A nanobody against a BrnT family toxin

The target was a BrnT family toxin from Verrucomicrobiota, or possibly one domain of it.

Target sequence: MEFDWINSPAGLGDLTPREVEETFEDPFSIRLLPELDDSSDARYFILGRAVSGKLLFTVFWTDGKRYRIIQSRVMTEAEAGFYERKNAELNN

Starting nanobody, numbered sequentially along the chain: QVQLVESGGGSVQAGGSLRLSCAASGYTASILSTAWFRQAPGKGDERVAVIRRDSGSTNYADSVKGRFTISQDNAKNTVYLQMNSLKPEDTALYYCASAVKVLGLSFYVNWGQGTQVTVSS

A model of the two together, with the target as the first chain:
Amino acid sequence: MEFDWINSPAGLGDLTPREVEETFEDPFSIRLLPELDDSSDARYFILGRAVSGKLLFTVFWTDGKRYRIIQSRVMTEAEAGFYERKNAELNN
Amino acid sequence: QVQLVESGGGSVQAGGSLRLSCAASGYTASILSTAWFRQAPGKGDERVAVIRRDSGSTNYADSVKGRFTISQDNAKNTVYLQMNSLKPEDTALYYCASAVKVLGLSFYVNWGQGTQVTVSS
């Protein structure tokens, strides 16, 4: 997994690149693709937990080998709830 | 939670046909639509076909129109992709995904592991 930070917009706020990369290593991460986004530059979303415990929502593009981060932020309460509920289902 | 398992991949000569299956299990009532995607090495993912569970409405990528047909058997919770007139450029890992409602919007959330399709000249 290779991240392309050179071309990523400045969409991290106070987050570090390493924290964002950690969420892709989260075994409970959830990848989402908006159904109505039919462009050739489809944007994926990932909900994942960094090593620090931060729950991050990240928007990215990938060609299967390289990952370009477009935006990352802490999850909203609703997003965190979805993340926790879906992972609770997997553990039952 | 929904699990998706693909089958039907393999090797075929150009001009040949294959039929892929995407079997869903678990909470299948949550599924709004099912799509087939493909990924060739070094290329981004391409959504090749979509079928809406409730209406049966379909949509196709221009690259496959007239050659591929998506269909569903909701009694078996299975979605099919009939691939005819196959070309070498159709060679890819094919995988299905199901879309569900998340936070008021529709997202592909359940992803299969994929089945390899190889088309030789």
């Amino acid at each position: 997994m290779e991240f392309d930070w050179i071309n990523s917009p400045a969409g991290l706020g106070d987050l570090t690149p390493r924290e964002v990369e950690e969420t892709f290593e989260d075994p409970f991460s959830i990848r989402l693709l908006p159904e109505l986004d039919d462009s050739s530059d489809a944007r994926y979303f990932i909900l994942g937990r960094a090593v620090s415990g931060k729950l991050l929502f990240t928007v990215f593009w990938t060609d299967g080998k390289r990952y370009r981060i477009i935006q990352s932020r802490v999850m909203t309460e609703a997003e965190a709830g979805f993340y926790e509920r879906k992972n609770a289902e997997l553990n039952n | 939670q929904v699990q998706l398992v693909e089958s039907g991949g393999g090797s075929v000569q150009a001009g040949g046909s294959l039929r892929l299956s995407c079997a869903a299990s678990g909470y299948t009532a949550s599924i709004l639509s099912t799509a087939w995607f493909r990924q060739a090495p070094g290329k981004g993912d391409e959504r090749v076909a979509v079928i809406r569970r409730d209406s049966g409405s379909t949509n196709y990528a221009d690259s496959v129109k007239g050659r591929f047909t998506i269909s569903q058997d909701n009694a078996k919770n299975t979605v099919y992709l009939q691939m005819n007139s196959l070309k070498p450029e159709d060679t890819a890992l094919y995988y299905c995904a199901s879309a569900v409602k998340v936070l008021g919007l529709s997202f592909y959330v359940n992803w299969g592991q994929g089945t390899q399709v190889t088309v030789s000249s």

All structures and binding effects here were computed from modelled interfaces, and none was measured.

1. The first mutant combined Ala99Arg, Leu103His and Tyr108Lys in CDR3, and the model said they greatly weakened the interface. In the parent, our best design so far, Tyr108 paired backbones with the target's Leu33 and packed against its Leu33 and Glu35. Leu103 rested on the target's helical Ala78 and Glu79, while Ala99 only grazed target Glu35. The mutant could not be placed reliably, so we cannot describe its contacts or single out one substitution.

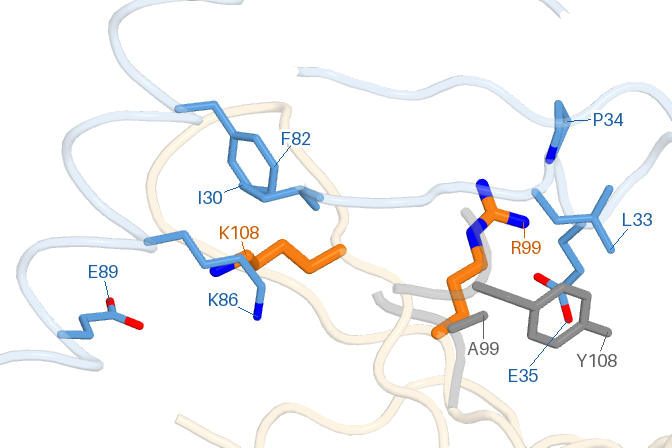
Tyr108Lys and Ala99Arg are laid onto the parent's pose near target Leu33, Pro34 and Glu35, with old side chains gray, new ones orange and target residues blue. Here and below, any dashes link polar atoms that lie close in one sampled model; a bond that most other predictions lack is treated as absent in the text.

2. Predicted binding by the Arg52Glu mutant resembled that of the parent, which we kept. This CDR2 arginine had formed a salt bridge with the target's Glu35, whereas the glutamate made no lasting contact. You might expect a charge reversal beside an acid to be costly, so the bridge probably contributed little.

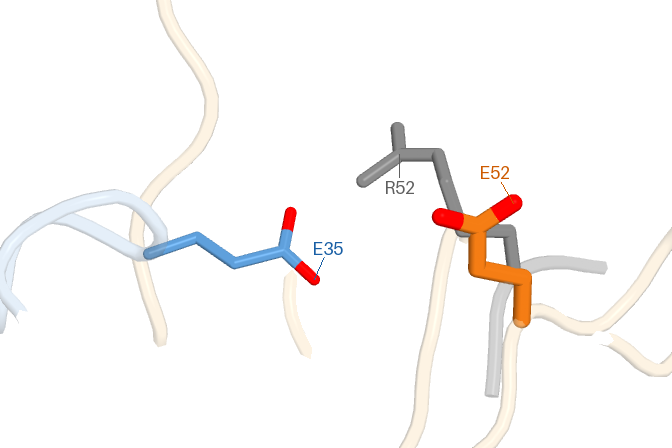
Arg52Glu is shown with target Glu35.

3. With Val102Phe in CDR3, the target was predicted to be held more tightly, and this mutant became the parent. Valine had packed against the target's Leu32 and Phe82. Phenylalanine kept both and also reached target Glu79, so the larger ring plausibly covered more of this partly nonpolar patch. The gain came despite two losses: framework Asp45 gave up its hydrogen bond to target Tyr44, and the binder's Leu103 left target Ala78.

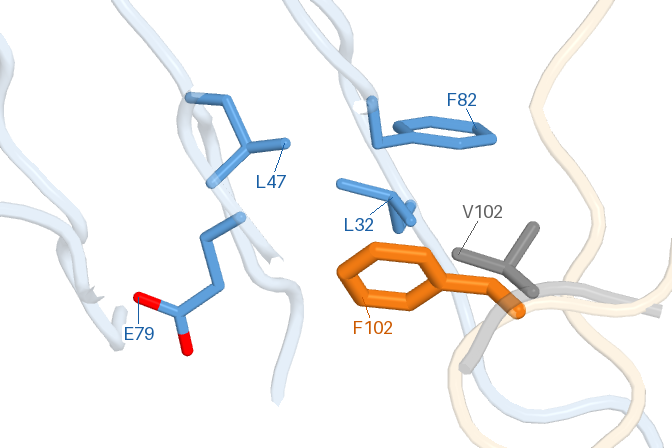
Val102Phe is shown among target Leu32, Leu47, Glu79 and Phe82.

4. Relative to the new parent, Ser106Ile in CDR3 seemed in the model to disfavor complex formation, and it was set aside. Serine had engaged the target's Glu35 through a backbone hydrogen bond, a side-chain hydrogen bond and packing. Isoleucine preserved the backbone bond and the packing, but it has no hydroxyl to offer. That missing bond was the likely cost in this parent.

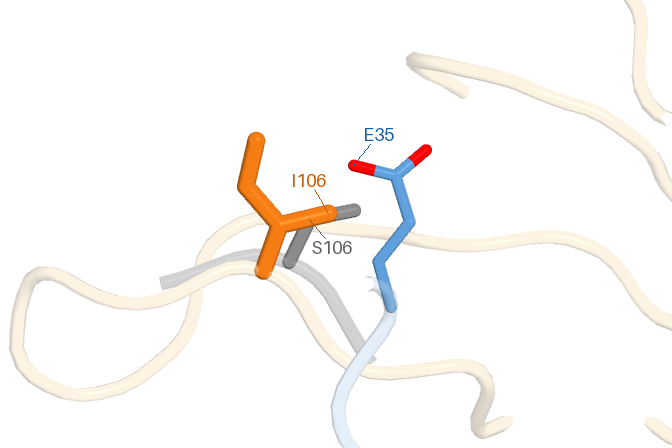
Ser106Ile is shown beside target Glu35.

5. Applied together to the parent's CDR3, Val100Ser, Leu105Gly and Ser106Ile were predicted to disfavor binding. Positions 100 and 105 had no stable contact with the target before or after, and Ile106 again lacked the side-chain bond to target Glu35. The binder's Leu103 took over from Phe102 against target Glu79, and framework Trp111 gained packing on target Arg31. Ser106Ile had been unfavorable alone, so it may have accounted for the decline. The parent stayed.

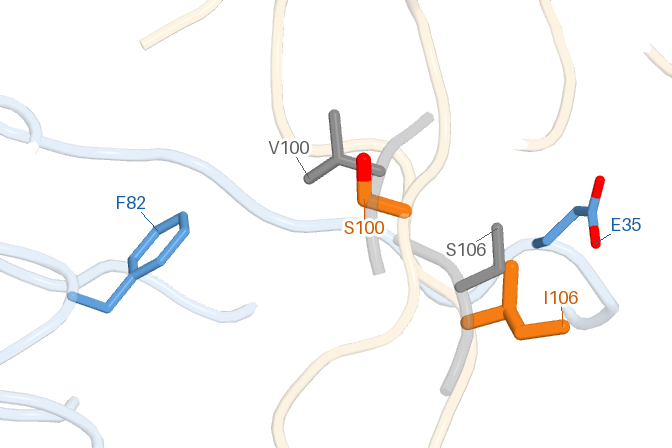
Ser106Ile and Val100Ser are shown with target Glu35 and Phe82.

6. The complex with the binder bearing Asn110Arg was computed to be far looser than with the parent. Asn110, late in CDR3, had hydrogen-bonded to Lys86 on the target's helix. The mutant yielded no trustworthy structure, but we can infer a difficulty: arginine would replace a hydrogen-bond acceptor with a long, positive side chain facing another positive charge.

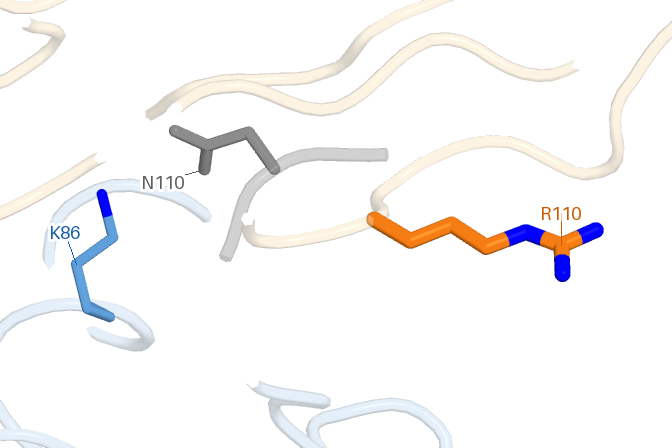
Asn110Arg is shown with target Lys86.

7. The model said that Ser33Tyr, in CDR1, greatly weakened the interface. The small serine had hydrogen-bonded to the target's Glu35, and tyrosine merely packed against it. The binder's Ser106 lost its side-chain bond to that glutamate too, and a new salt bridge to it from framework Arg47 did not compensate. The bulky ring probably disturbed the polar arrangement around Glu35.

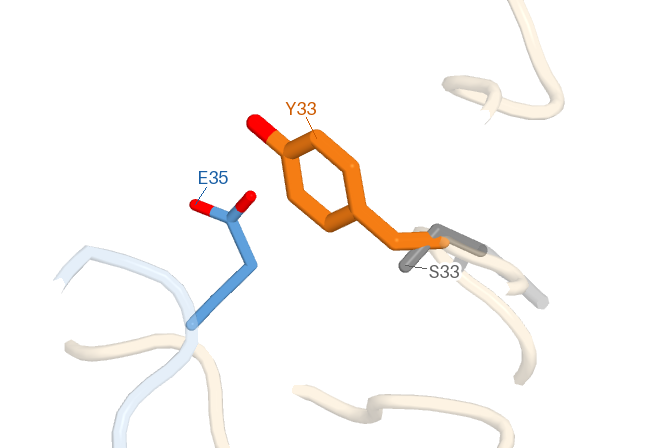
Ser33Tyr is shown beside target Glu35.

8. Binding by the Tyr27His mutant was predicted to match that of the parent, so the tyrosine stayed. Neither ring at this CDR1 position held a persistent contact with the target, which would explain why a smaller, more polar one made little difference.

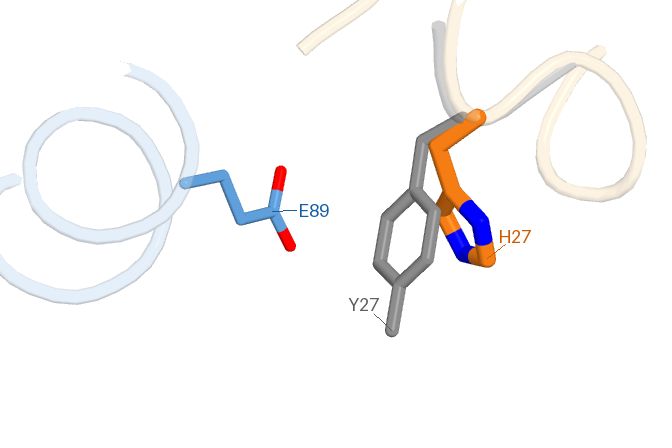
Tyr27His is shown with target Glu89.

9. Were Ser30Gly, Asp54Ser and Phe102Val adopted, the target was expected to be held more weakly. Position 30 in CDR1 and position 54 in CDR2 made no sustained contact in either form. At 102, the returning valine kept target Phe82 but lost target Leu32 and Glu79, although the binder's Asp45 regained its bond to target Tyr44. Reduced packing was a plausible cause, consistent with mutant 3, though the other substitutions may have contributed. Phe102 remained in the parent.

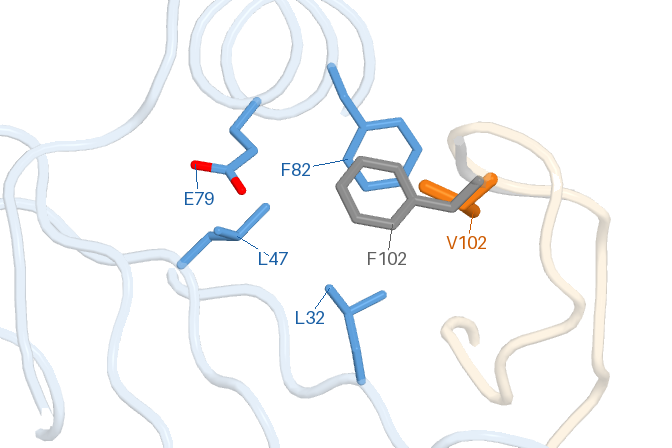
Phe102Val is shown among target Leu32, Leu47, Glu79 and Phe82.

10. Relative to the parent, Arg52Lys seemed to leave modelled complex formation unaffected, and it was not kept. In this parent the arginine only brushed the target's Glu35, and lysine found no regular partner. The bond from binder Asp45 to target Tyr44 reappeared without evident benefit. Since glutamate had been tolerated too, charge at position 52 apparently mattered little.

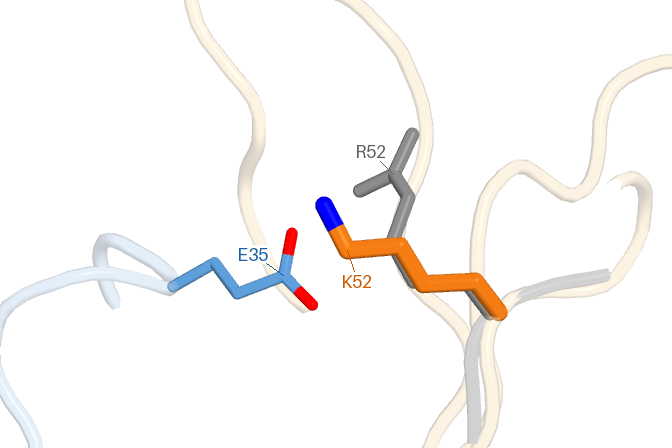
Arg52Lys is shown with target Glu35.

11. Applied to the parent, Ser33Val, Phe102Tyr and Tyr108Ser were predicted to disfavor binding strongly. No dependable structure emerged, so we can reason only from the old contacts. Valine removed the hydroxyl that had bonded to target Glu35, tyrosine added one near target Leu32, Glu79 and Phe82, and serine removed the ring lying on target Leu33 and Glu35. Any of these could have hurt.

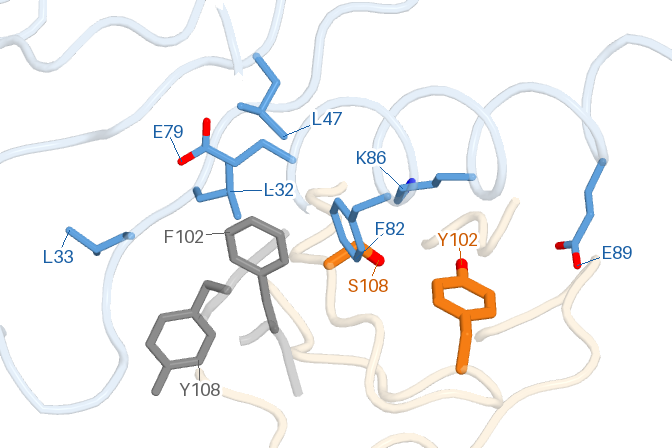
Tyr108Ser and Phe102Tyr are laid onto the parent's pose near target Leu32, Leu33, Glu79 and Phe82.

12. The complex with the binder bearing Tyr108Asn alone was likely far looser than with the parent, according to the prediction. Here too the binder's placement was uncertain. Asparagine could in principle keep the backbone pairing with the target's Leu33, but it offers little surface for packing on Leu33 and Glu35. Lysine and serine at 108 had also appeared in much poorer mutants, suggesting that this position needed a large, mostly nonpolar side chain.

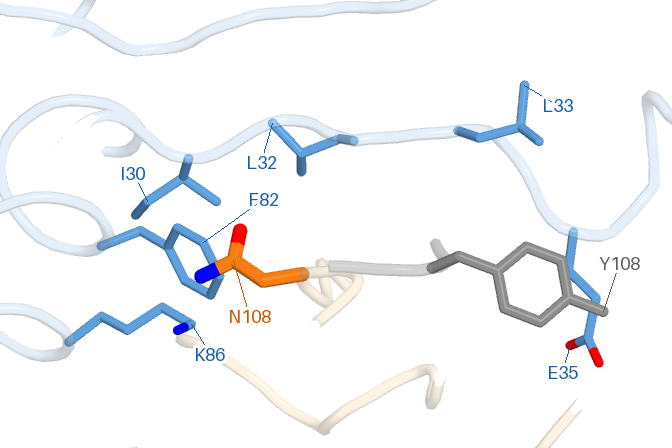
Tyr108Asn is laid onto the parent's pose near target Leu32, Leu33 and Glu35.

13. For Ala99Ile, the model said the interface was greatly weakened, and it gave no convincing arrangement of the two proteins. The alanine had only skimmed the target's Glu35, so lost contact hardly explained the result. More likely there was little room at this base of CDR3, and a larger side chain upset the loop or its approach to the target. That would fit the arginine in mutant 1 as well.

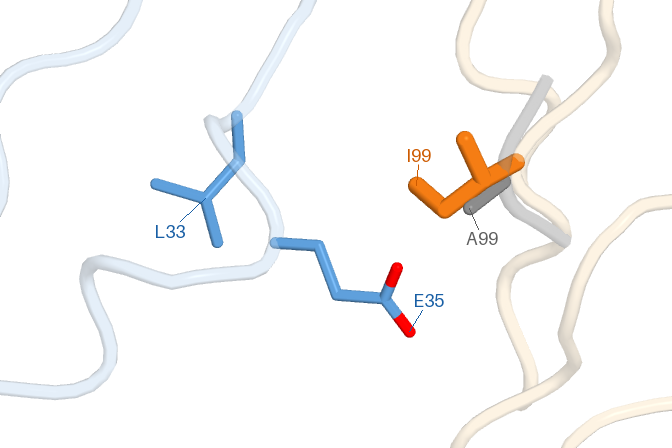
Ala99Ile is laid onto the parent's pose near target Leu33 and Glu35.

14. Computed binding by the Tyr27Asn mutant was about level with that of the parent, which again stayed. Like tyrosine, asparagine made no lasting contact with the target, so this CDR1 position did not seem to need a ring. The bond between binder Asp45 and target Tyr44 returned, once more without a clear effect.

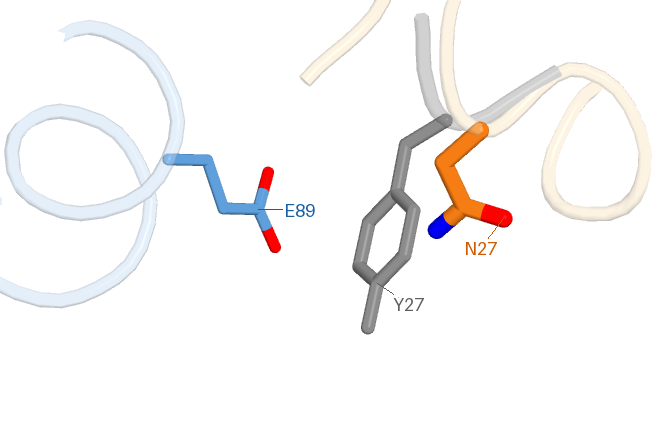
Tyr27Asn is shown with target Glu89.

15. With Tyr108Phe, the target was expected to be held more tightly, and this mutant became the parent. Phenylalanine retained the backbone pairing with target Leu33 and the packing on target Leu33 and Glu35. Elsewhere, the binder's Arg47 gained a hydrogen bond to the backbone of target Asp37, and its Val109 packed against target Lys86. Set this beside mutant 12, and the ring appeared to be the useful part of tyrosine. Removing the hydroxyl may have let the interface settle more closely.

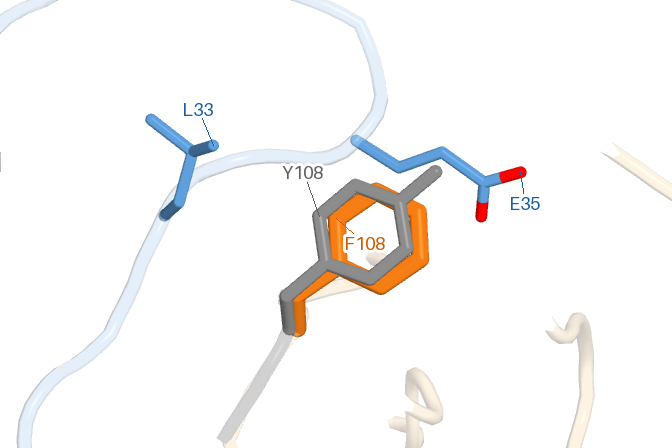
Tyr108Phe is shown against target Leu33 and Glu35.

16. Relative to that parent, Phe102Val, Leu105Gly and Ser106Ile together seemed in the model to favor complex formation, and all three were carried forward. Val102 kept only target Phe82, giving up target Leu32 and Glu79. Gly105, like the leucine, made no stable contact, and Ile106 kept the backbone bond and packing with target Glu35 while losing the side-chain bond. The binder's Val100 and Val109 lost packing on target Phe82 and Lys86, respectively, but its Leu103 now lay against target Ala78, Glu79 and Phe82. Notice that each substitution had earlier appeared in a less favorable mutant. Perhaps, with Phe108 present, the smaller valine and flexible glycine let Leu103 settle onto the helix, but no single substitution could take the credit.

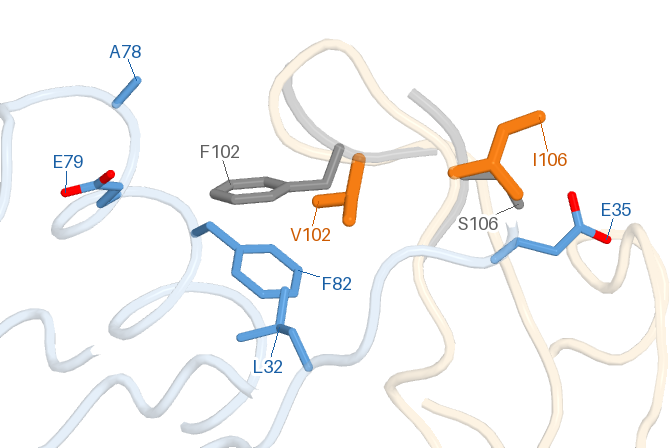
Ser106Ile and Phe102Val are shown with target Leu32, Glu35, Ala78, Glu79 and Phe82.

17. Applied to this parent, Tyr27Ile was predicted to be binding-neutral, and it was not adopted. Isoleucine made no persistent contact with the target, just as tyrosine, histidine and asparagine had made none. Position 27 seemed indifferent to all the chemistries tried.

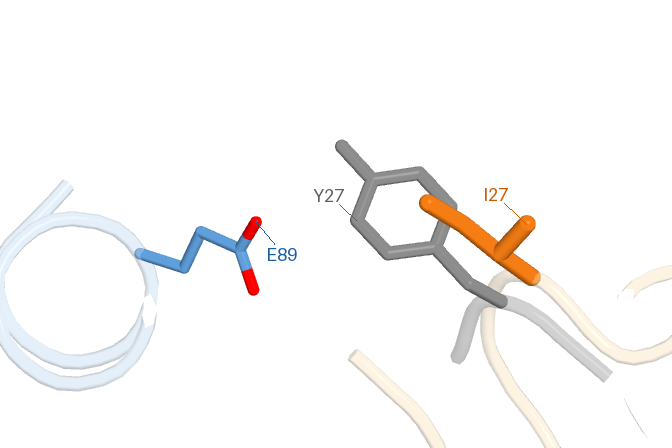
Tyr27Ile is shown with target Glu89.

The best design overall was therefore mutant 16, which differed from the start by Leu105Gly, Ser106Ile and Tyr108Phe, with position 102 back at valine. Its predicted binding was far better than that of the starting nanobody, and its interface was modelled with confidence.

Final sequence: QVQLVESGGGSVQAGGSLRLSCAASGYTASILSTAWFRQAPGKGDERVAVIRRDSGSTNYADSVKGRFTISQDNAKNTVYLQMNSLKPEDTALYYCASAVKVLGGIFFVNWGQGTQVTVSS

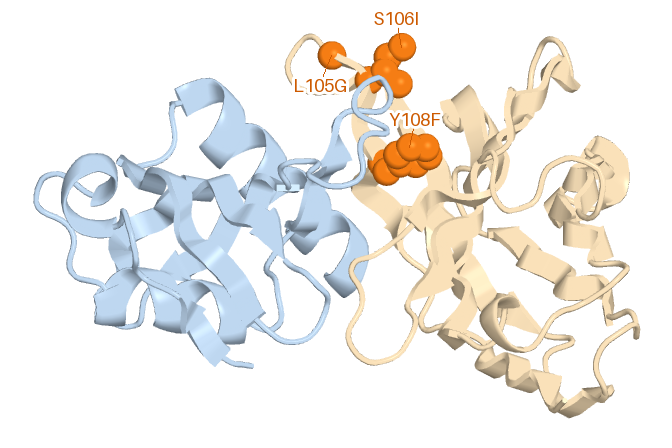
The whole final complex is shown with the target pale blue, the binder pale orange and the side chains that differ from the start as orange spheres.

So what did this target want? The predictions favored a CDR3 running along its Arg31 to Glu35 stretch, with backbone hydrogen bonds from binder positions 106 and 108. They favored a ring at 108, with phenylalanine the best tried. Around it, the binder's Phe107, Val109, Phe37 and Trp111 covered the target's Leu32 and Leu33 between them, and Arg47 bonded to the target's backbone at Pro34, Glu35 and Asp37, though these residues were never varied.

On the target's helix, the predictions favored nonpolar side chains at binder positions 102 and 103 against Ala78, Glu79 and Phe82, and neutral, polar Asn110 facing Lys86. Target Glu35 was best served by a small hydrogen-bond donor at binder position 33. The preferred residues at 102 and 106 depended on the rest of the loop, so those choices were best judged in combination, while positions 27 and 52 offered little leverage. The predictions argued against bulk at 33 or 99, arginine at 110, and trading the ring at 108 for a small polar or charged side chain.